# An antibody Fv on the helical face of a Palleronia esterase domain

The surface covered by this antibody was mostly helical, with a short strand and a loop alongside, and it mixed small alanines and aromatic rings with charged side chains. It belongs to an SGNH hydrolase-type esterase domain-containing protein from Palleronia, of which the sequence below may be a single domain. All structures were modeled, and their effects on binding are estimates that no experiment has tested.

Target sequence: MPHILIFGDSNTHGSQPVGAALSPDTRWAGHLARELGADWRLTVDGLPGRTCVHDDPVEGAWKNGLTVLPASLQTHAPLDGVAIMLGTNDQKARFGLSGLEIAHTLRPLLQMIARLAPGARRLVICPPAVRETPLSTPIFLGAEARCADLPARMTEIAVEEGAAFFDANTAIGTDPNEGVHFGPEAHAALARALGPAFREQFA

Starting Fv: VH: EVQLVESGGGLIQPGGSLRLSCAASGLKISSYLMSWVRQAPGKGLEWVSVLNVADSAYYAGSVKGRFTISRDNSKNTLYLQMNSLRAEDTAVYYCARIHYNNSMDVWGQGTTVTVSS VL: DIQMTQSPSSLSASVGDRVTITCRASQSIYVAVNWYQQKPGKAPKLLIYASRILHSGVPSRFSGSGSGTDFTLTISSLQPEDFATYYCQQYYSGRPRTFGPGTKVDIK

Predicted structure:
Amino acid sequence: MPHILIFGDSNTHGSQPVGAALSPDTRWAGHLARELGADWRLTVDGLPGRTCVHDDPVEGAWKNGLTVLPASLQTHAPLDGVAIMLGTNDQKARFGLSGLEIAHTLRPLLQMIARLAPGARRLVICPPAVRETPLSTPIFLGAEARCADLPARMTEIAVEEGAAFFDANTAIGTDPNEGVHFGPEAHAALARALGPAFREQFA
Amino acid sequence: EVQLVESGGGLIQPGGSLRLSCAASGLKISSYLMSWVRQAPGKGLEWVSVLNVADSAYYAGSVKGRFTISRDNSKNTLYLQMNSLRAEDTAVYYCARIHYNNSMDVWGQGTTVTVSS
Amino acid sequence: DIQMTQSPSSLSASVGDRVTITCRASQSIYVAVNWYQQKPGKAPKLLIYASRILHSGVPSRFSGSGSGTDFTLTISSLQPEDFATYYCQQYYSGRPRTFGPGTKVDIK
Repeated sequence: MPHILIFGDSNTHGSQPVGAALSPDTRWAGHLARELGADWRLTVDGLPGRTCVHDDPVEGAWKNGLTVLPASLQTHAPLDGVAIMLGTNDQKARFGLSGLEIAHTLRPLLQMIARLAPGARRLVICPPAVRETPLSTPIFLGAEARCADLPARMTEIAVEEGAAFFDANTAIGTDPNEGVHFGPEAHAALARALGPAFREQFA
Repeated sequence: EVQLVESGGGLIQPGGSLRLSCAASGLKISSYLMSWVRQAPGKGLEWVSVLNVADSAYYAGSVKGRFTISRDNSKNTLYLQMNSLRAEDTAVYYCARIHYNNSMDVWGQGTTVTVSS
Repeated sequence: DIQMTQSPSSLSASVGDRVTITCRASQSIYVAVNWYQQKPGKAPKLLIYASRILHSGVPSRFSGSGSGTDFTLTISSLQPEDFATYYCQQYYSGRPRTFGPGTKVDIK
């Protein structure tokens, strides 16, 4: 019975472009649990605003994924796998990061998993691209140009570290008006696309 | 084994319509970005269309407004509806799965469409 | 739309030769390039994705490199079964997945 930790941000938590966050049953990890069936256990750890490795001086130092990942790994042990979907919040203008730099910050996360959950298989999920819209631009200005190569750069790091890779952009996009999150239909579509990837990587 | 099999090609007059099918086995097309690619006789590969998992469709400029990509998840089959066919649409049409790493790693063997008077 | 060009359009080479094929994008696409091989009468086969990552089962004599606008496929020692046409493909925009015009490799 595979036990998988899903470690992510607001798009794992179920935050929406408009309105309250989706319930655990209706966000993509909930759909995915039903898609995979009762022989799978998914533990969902999505924190709105989580970055790969950066303390956020505006939203809080606890948004740093690397500093909290060890606790999550040990709290939820034993794990057969860990899936990470991070990188969206790293694109905020205040961090000034390129897609190359963001992808490189996956390495310490993947290495931490290998150290603290040494039998676990690892999957990197590249998040859907941020769109610069009037709603997203106050926070994400320049993200499209800086981070356009993020999927290819995350692929390179995943291969180097021996982790599997999934590009969410092949399944869904961010909301065209809000540019950061996605709605219920996209959550369901992402889960349908992740089903085969989870079976291939973690079964 | 993973397989894509195209069908529905044939000889058609200009202005006619034709629907291509791509039957999948060993994979669920509901889980993948799916594509049509064509190749005119003696020419290179030309991307025609993609359909993402959320059913958003995108087309090459040369076919936009005339061709429609769709799928029936219950039959595990991708379709290309081709209307207002022109001589320059003559080609072998391939169905392809786009893997979640963005590569076209599974291809069908193609079906031939000939548009001629 | 992003235009892809390939050079040369064709080449002749002997078995054992090092063969280099180039692909150029009309704008930076970073590493968002795939390479395909097509033999006459057959469907294309994936060789390389993300500019340099070798697809499973592809011989190690094939390699890819490049970032930005210029990309290279190299065959380190040409074999008789490598007689084919080679296509690059960009996927940067996510929607148009345009191919280069192809490079035909003939045996001398």

H: and L: mark the antibody's heavy and light chains, each numbered sequentially, and residues without a prefix belong to the target. Each design was made from the current lead, the best design up to that point, and compared with it.

## Design 1: H:Ala54Gly

With H:Ala54Gly, predicted affinity fell, and the starting Fv stayed the lead. The CDR-H2 alanine had only grazed Ala171 and Ala189, whereas glycine made a backbone-to-backbone hydrogen bond with Ala171. The new bond does not explain the decline, though glycine's flexibility may have made the loop costlier to order.

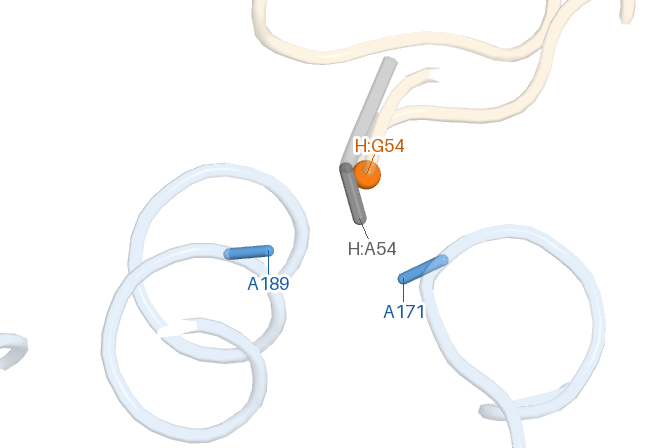
H:Ala54Gly beside Ala171 and Ala189, with the old side chain in gray, the new one in orange and target residues in blue. In every panel, a dashed line is a polar contact in that particular model; the description keeps to bonds found in a majority of the models.

## Design 2: H:Leu33Phe

H:Leu33Phe was expected to be a stronger binder and became the current lead. Both leucine and phenylalanine at this CDR-H1 position rested against Thr170. The broader ring may have covered the threonine more fully, but the unchanged partner left the reason uncertain.

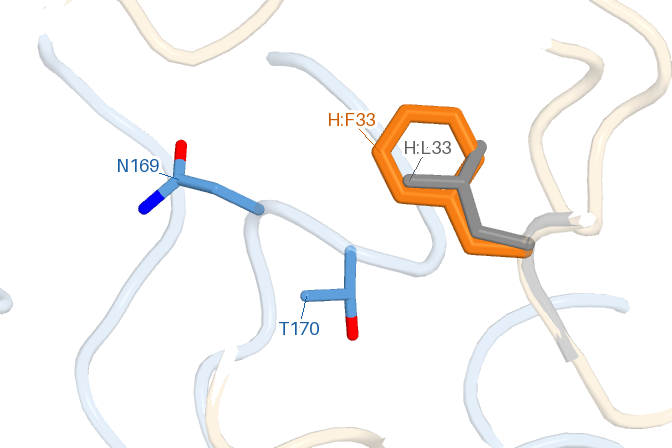
H:Leu33Phe with Asn169 and Thr170.

## Design 3: H:Ala54Met/H:Tyr100Ser/H:Asn102Asp/L:Ile53Val

The combination H:Ala54Met/H:Tyr100Ser/H:Asn102Asp/L:Ile53Val was far less likely to bind, by the model, and was discarded. No reliable placement on the target emerged. In the lead, H:Ala54 had hydrogen-bonded to the Ala171 backbone and L:Ile53 had touched Val159. In CDR-H3, H:Tyr100 had lain against Phe166 and Ala197 and bonded to Glu200 and the Asp167 backbone, while H:Asn102 also bonded to Asp167.

Serine would give up most of that nonpolar surface, and aspartate would face another acid. Either could have hurt, but no replacement was isolated.

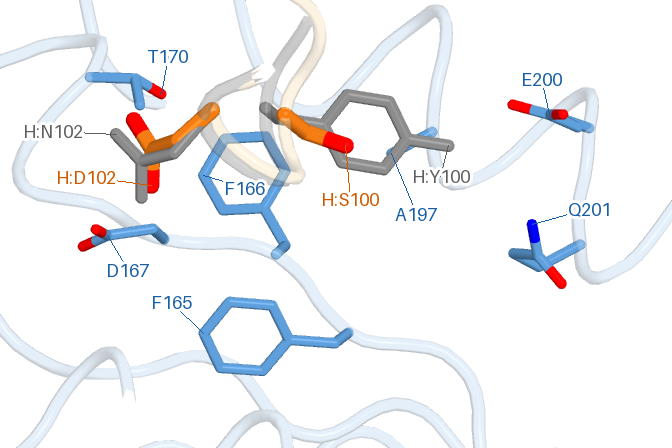
H:Tyr100Ser and H:Asn102Asp laid onto the earlier pose, with target residues including Phe166, Asp167, Ala197 and Glu200.

## Design 4: H:Asn52Gln

Predicted affinity decreased sharply with H:Asn52Gln, so Design 2 remained the lead. The CDR-H2 asparagine had sat against Ala171, and the glutamine variant could not be placed with confidence. Glutamine carries the same amide on a longer stem, which perhaps fitted poorly among these particular neighbors.

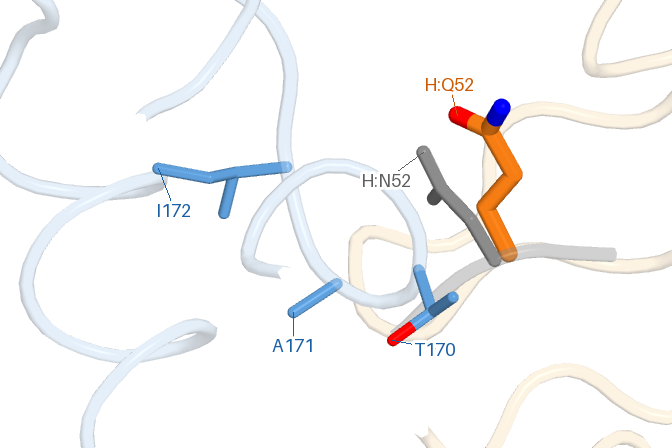
H:Asn52Gln near Thr170, Ala171 and Ile172.

## Design 5: H:Ser30Asp/H:Phe33Gln/H:Asn52Gln/L:Val31Ile

For H:Ser30Asp/H:Phe33Gln/H:Asn52Gln/L:Val31Ile, the predicted effect was positive, and all four replacements were carried forward. H:Asp30 in CDR-H1 kept the serine's backbone hydrogen bond to Arg192 and added a salt bridge, although framework H:Arg71 now brought a like charge near that arginine. H:Gln33 still lay on Thr170, and H:Gln52 traded contact with Ala171 for a hydrogen bond to the Asn169 backbone.

In CDR-L1, L:Ile31 touched Ala152, where valine had also reached Glu156. Its neighbor L:Tyr30 left Asp149 and hydrogen-bonded to Arg153 and Glu156. The gain belonged to the whole set. Notably, it included the replacement that had fared so badly alone in Design 4, so that glutamine's effect apparently depended on context.

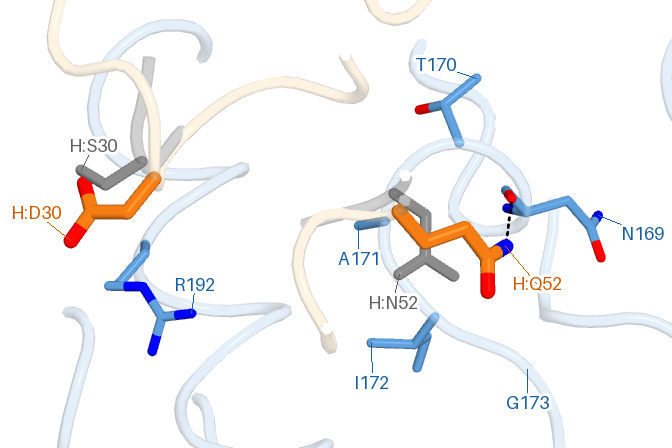
H:Asn52Gln and H:Ser30Asp, with target residues including Asn169, Ala171 and Arg192.

## Design 6: H:Lys28Arg/H:Ala54Val/H:Asn102Lys/L:Tyr92Arg

H:Lys28Arg/H:Ala54Val/H:Asn102Lys/L:Tyr92Arg was expected to be a much weaker binder and was not kept. Salt bridges appeared from H:Arg28 to Glu35 and from H:Lys102 to Asp167. However, H:Val54 touched Ala189 in place of alanine's backbone bond to Ala171 and contact with Ile172, and L:Arg92 in CDR-L3 lost the tyrosine's packing against Ala148 and Asp149.

The bonds from H:Gln52 and H:Tyr100 to the target's backbone also disappeared. No single cause could be picked out, but new charge pairs clearly did not guarantee a better prediction.

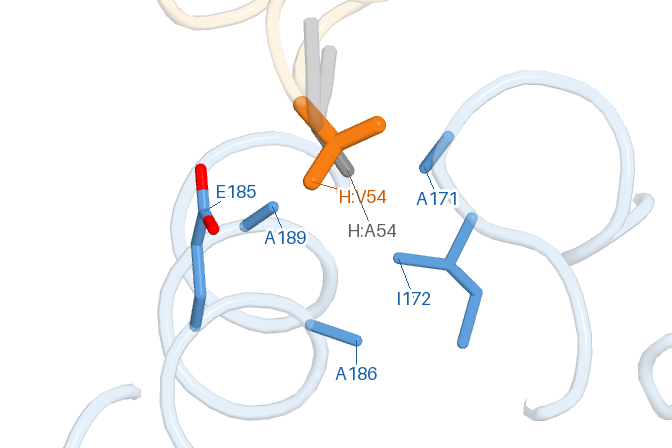
H:Ala54Val among target residues including Ala171, Ile172 and Ala189.

## Design 7: L:Ala32Leu

Predicted affinity rose with L:Ala32Leu, which became the current lead. The CDR-L1 alanine had made no consistent contact, while leucine reached Ala152 and Thr155. Small side chains on a helix leave room for a partner, and leucine probably filled it with nonpolar surface.

The heavy chain's contacts changed too. H:Val53 gained packing against Arg192, H:His99 hydrogen-bonded to Glu200, and H:Tyr100 moved from Phe165 toward Glu200. The bonds from H:Gln52 and H:Tyr100 to the target's backbone were lost here as well, suggesting that neither was essential.

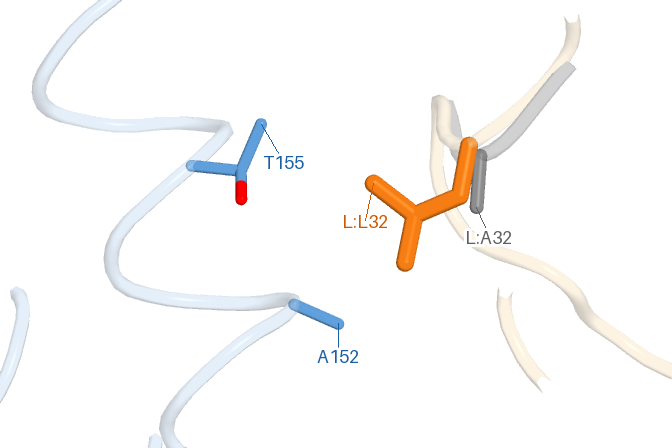
L:Ala32Leu with Ala152 and Thr155, the old binder laid onto the new pose.

## Design 8: L:Arg52Leu

L:Arg52Leu left predicted affinity about the same, and Design 7 stayed the lead. Leucine settled against Val159, which the CDR-L2 arginine had only brushed, and H:Tyr100 gained a hydrogen bond to Glu200. The nonpolar pairing suited valine, but may have buried too little extra surface to matter.

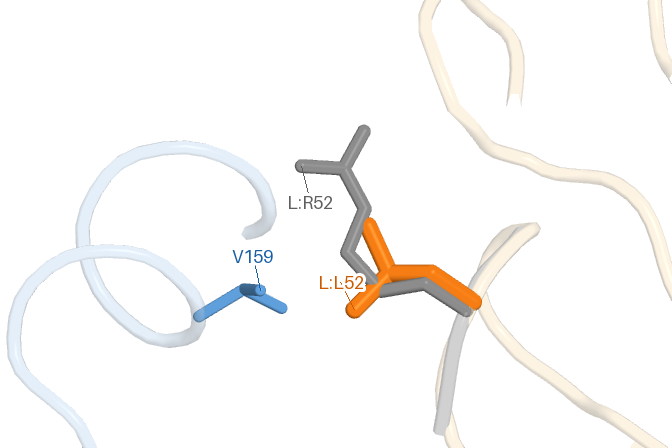
L:Arg52Leu beside Val159.

## Design 9: H:Tyr100Met

The predicted effect of H:Tyr100Met was neutral, so tyrosine was retained. Methionine preserved the packing against Phe166 and Ala197 while giving up contact with Glu200 and a hydrogen bond to Gln201. This suggested that covering the nonpolar patch mattered more than having a ring or a hydroxyl.

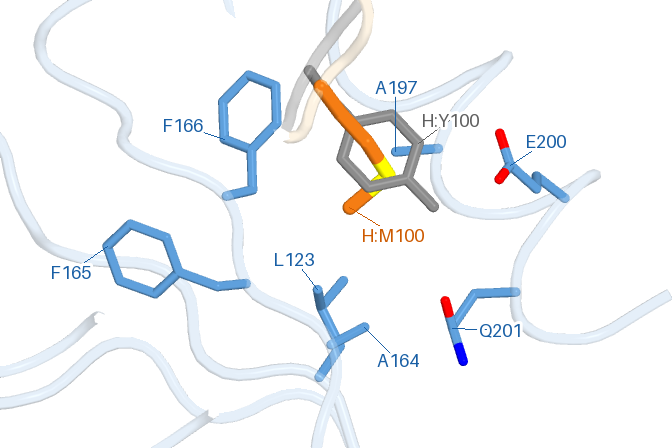
H:Tyr100Met with target residues including Phe166, Ala197, Glu200 and Gln201.

## Design 10: H:Asp30Ile

H:Asp30Ile was about as likely to bind as the lead, by the model, and was not adopted. Isoleucine lay against Arg192 without aspartate's salt bridge or backbone hydrogen bond. H:Val53 lost its packing on that arginine, and H:Tyr100 gained a bond to Glu200. An exposed salt bridge competes with water, so nonpolar contact along the arginine may have been worth as much.

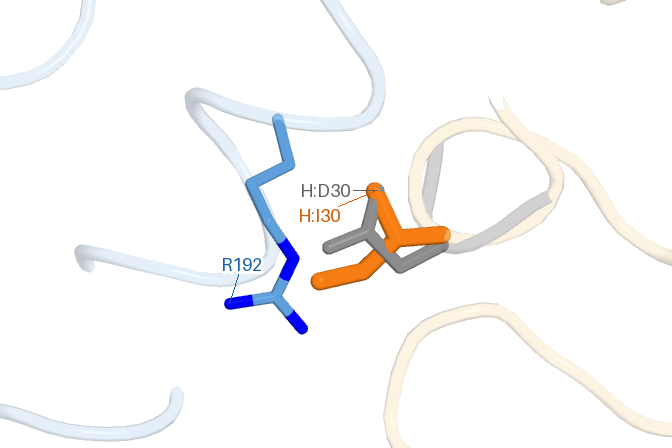
H:Asp30Ile beside Arg192.

## Design 11: H:Asp30Glu

With H:Asp30Glu, predicted affinity held steady, and the lead kept its aspartate. Glutamate retained the backbone hydrogen bond and packed against Arg192, but it formed no salt bridge and came near the like-charged Glu35. Together with Design 10, this made the salt bridge an unlikely sole explanation for the gain in Design 5.

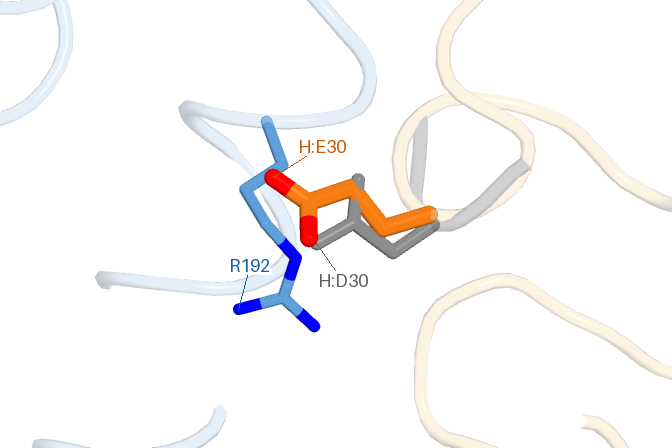
H:Asp30Glu beside Arg192.

## Design 12: H:Tyr32Val/H:Ala54Asp/L:Leu32Tyr/L:Tyr92Arg

H:Tyr32Val/H:Ala54Asp/L:Leu32Tyr/L:Tyr92Arg had a strongly negative predicted effect and was set aside. H:Val32 lost the tyrosine's contact with Pro196, H:Asp54 lost the backbone bond to Ala171, and L:Arg92 no longer touched Ala152. L:Tyr32 stayed on Ala152 but left Thr155, reaching Asp149 and hydrogen-bonding to the Ala148 backbone.

The pose shifted. H:Tyr100 gained contacts, but H:Val53 no longer packed against Arg192 or Ala193, and H:His99 released Glu200. Disturbing both chains together may have unseated the Fv, though the responsible replacements could not be identified.

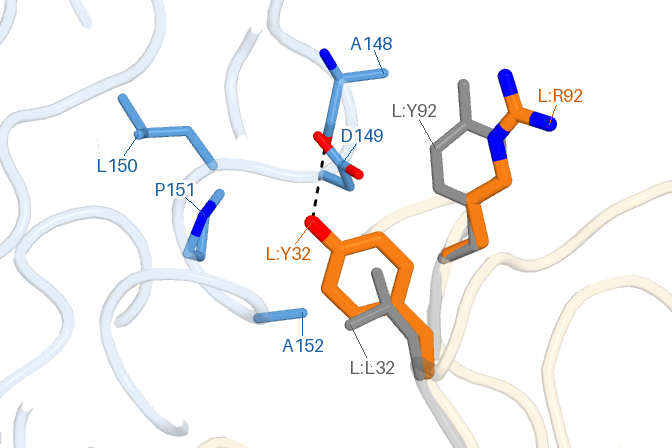
L:Leu32Tyr and L:Tyr92Arg near Ala148, Asp149 and Ala152, the old binder laid onto the new pose.

## Design 13: L:Leu32Ser

Predicted affinity decreased with L:Leu32Ser, and leucine stayed. Serine scarcely reached Ala152 and lost Thr155. The heavy-chain contacts gained in Design 7 vanished, while H:Tyr100 returned to Phe165 and the Asp167 backbone and H:Gln33 bonded to the Thr170 backbone. Both alanine and serine had now trailed leucine, supporting the inference that this spot rewarded nonpolar bulk.

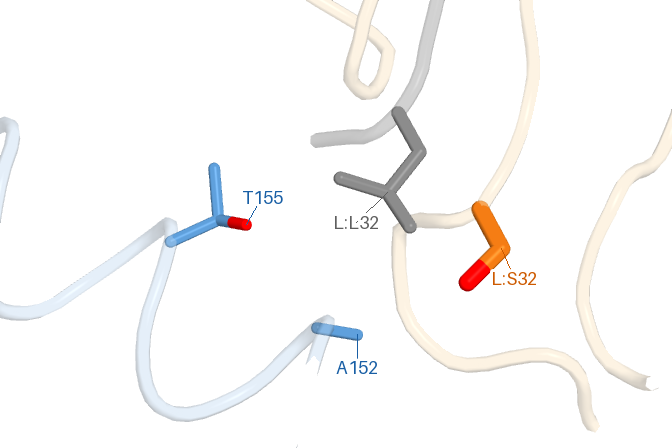
L:Leu32Ser with Ala152 and Thr155.

## Design 14: H:Ala54Arg

H:Ala54Arg was expected to be neither a stronger nor a weaker binder, and the lead was unchanged. Arginine stretched across Ala171, Ile172, Ala186 and Ala189 to form a salt bridge with Glu185. Losing the backbone bond to Ala171 and the packing of H:Val53 against Arg192 may have offset these gains. Since arginine was accommodated, size alone was a poor explanation for the setbacks with methionine, valine or aspartate here, all tried only in combinations.

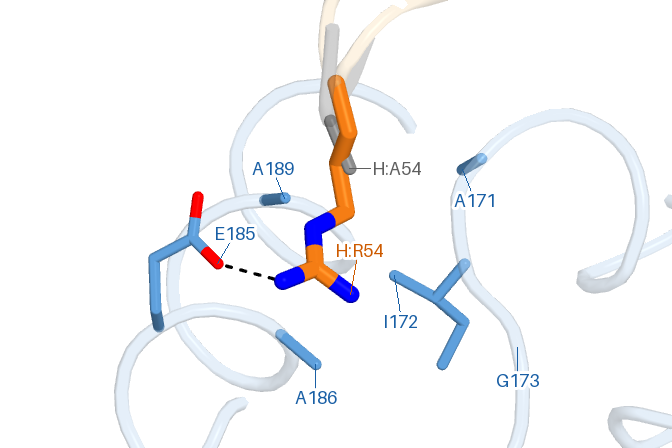
H:Ala54Arg with target residues including Ala171, Ile172, Glu185 and Ala189.

## Design 15: L:Arg52Gln

For L:Arg52Gln, predicted affinity barely moved, and arginine was kept. Glutamine made fuller contact with Val159, as leucine had. Charged, polar and nonpolar side chains had thus fared alike, implying that this position contributed little.

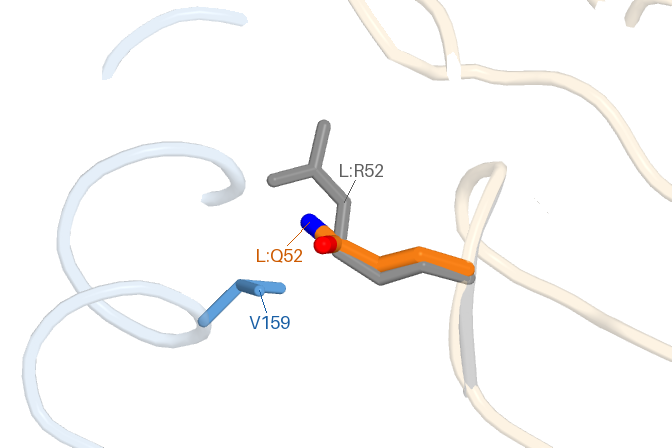
L:Arg52Gln beside Val159.

## Design 16: L:Tyr30Arg

L:Tyr30Arg had no clear predicted effect and was not carried forward. Arginine kept the tyrosine's packing against Ala152, Arg153 and Glu156, but lost both contact and a hydrogen bond with Asp149. Its salt bridge to Glu156 came with a close approach to Arg153, so attraction and repulsion may have roughly canceled.

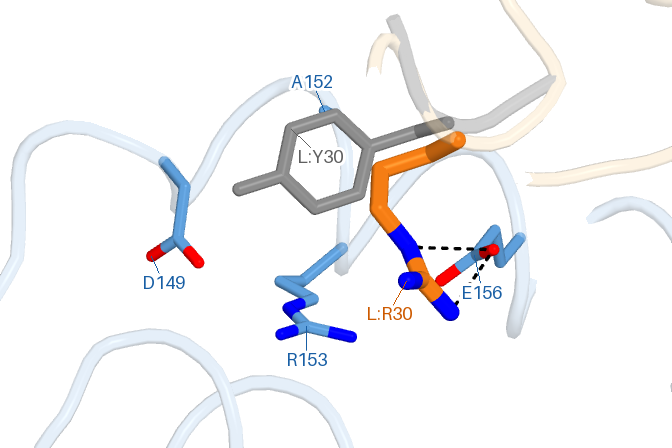
L:Tyr30Arg with Asp149, Ala152, Arg153 and Glu156.

## Design 17: L:Tyr92Ile

With L:Tyr92Ile, predicted affinity was essentially unchanged, and the lead stood. Tyrosine had touched Ala152, whereas isoleucine found no lasting partner. That contact therefore seemed dispensable, and its loss alone was unlikely to explain Design 12. Whether arginine itself was harmful here remained open.

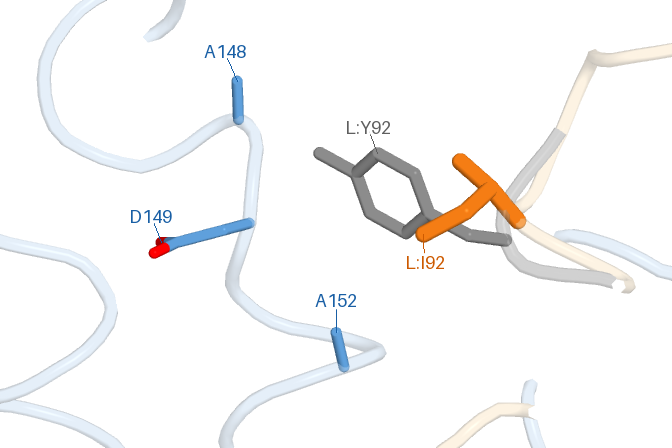
L:Tyr92Ile near Ala148, Asp149 and Ala152.

## What the predictions favored

Design 7 was the best overall, with a confidently modeled interface and predicted affinity far above the start. It differed from the starting Fv by H:Ser30Asp/H:Leu33Gln/H:Asn52Gln/L:Val31Ile/L:Ala32Leu.

Final Fv: VH: EVQLVESGGGLIQPGGSLRLSCAASGLKIDSYQMSWVRQAPGKGLEWVSVLQVADSAYYAGSVKGRFTISRDNSKNTLYLQMNSLRAEDTAVYYCARIHYNNSMDVWGQGTTVTVSS VL: DIQMTQSPSSLSASVGDRVTITCRASQSIYILVNWYQQKPGKAPKLLIYASRILHSGVPSRFSGSGSGTDFTLTISSLQPEDFATYYCQQYYSGRPRTFGPGTKVDIK

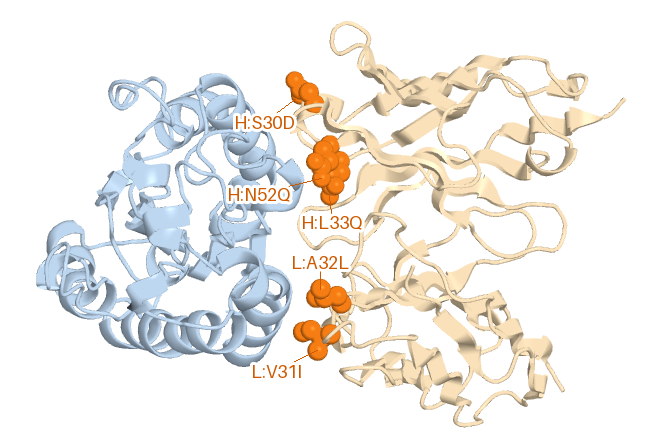
The final complex, with the target in pale blue, the binder in pale orange and side chains that differ from the start as orange spheres.

The predictions favored nonpolar coverage of the target's helices. The clearest case was leucine at L:32, against Ala152 and Thr155. Nearby, L:Ile31 and L:Ile53 covered Val159, and either tyrosine or arginine at L:30 spanned the mixed charges of Arg153 and Glu156.

On the heavy chain, a large, mostly nonpolar residue at H:100, tyrosine or methionine, suited Phe166 and Ala197, with H:His99 bonding to Glu200. H:Val53 lay among Ala171, Ala189, Arg192 and Ala193, while H:Ser31 and H:Tyr32 covered Pro196, although these positions were never varied alone. Over Thr170, phenylalanine at H:33 outdid leucine, and glutamine served within a combination. Positions H:30, L:52 and L:92 allowed some choice of side chain.

The predictions argued against small residues at L:32, glycine at H:54 and glutamine at H:52 without its accompanying replacements. They also disfavored combinations that removed several packing contacts at once, and gave little reason to add a salt bridge at the expense of existing fit.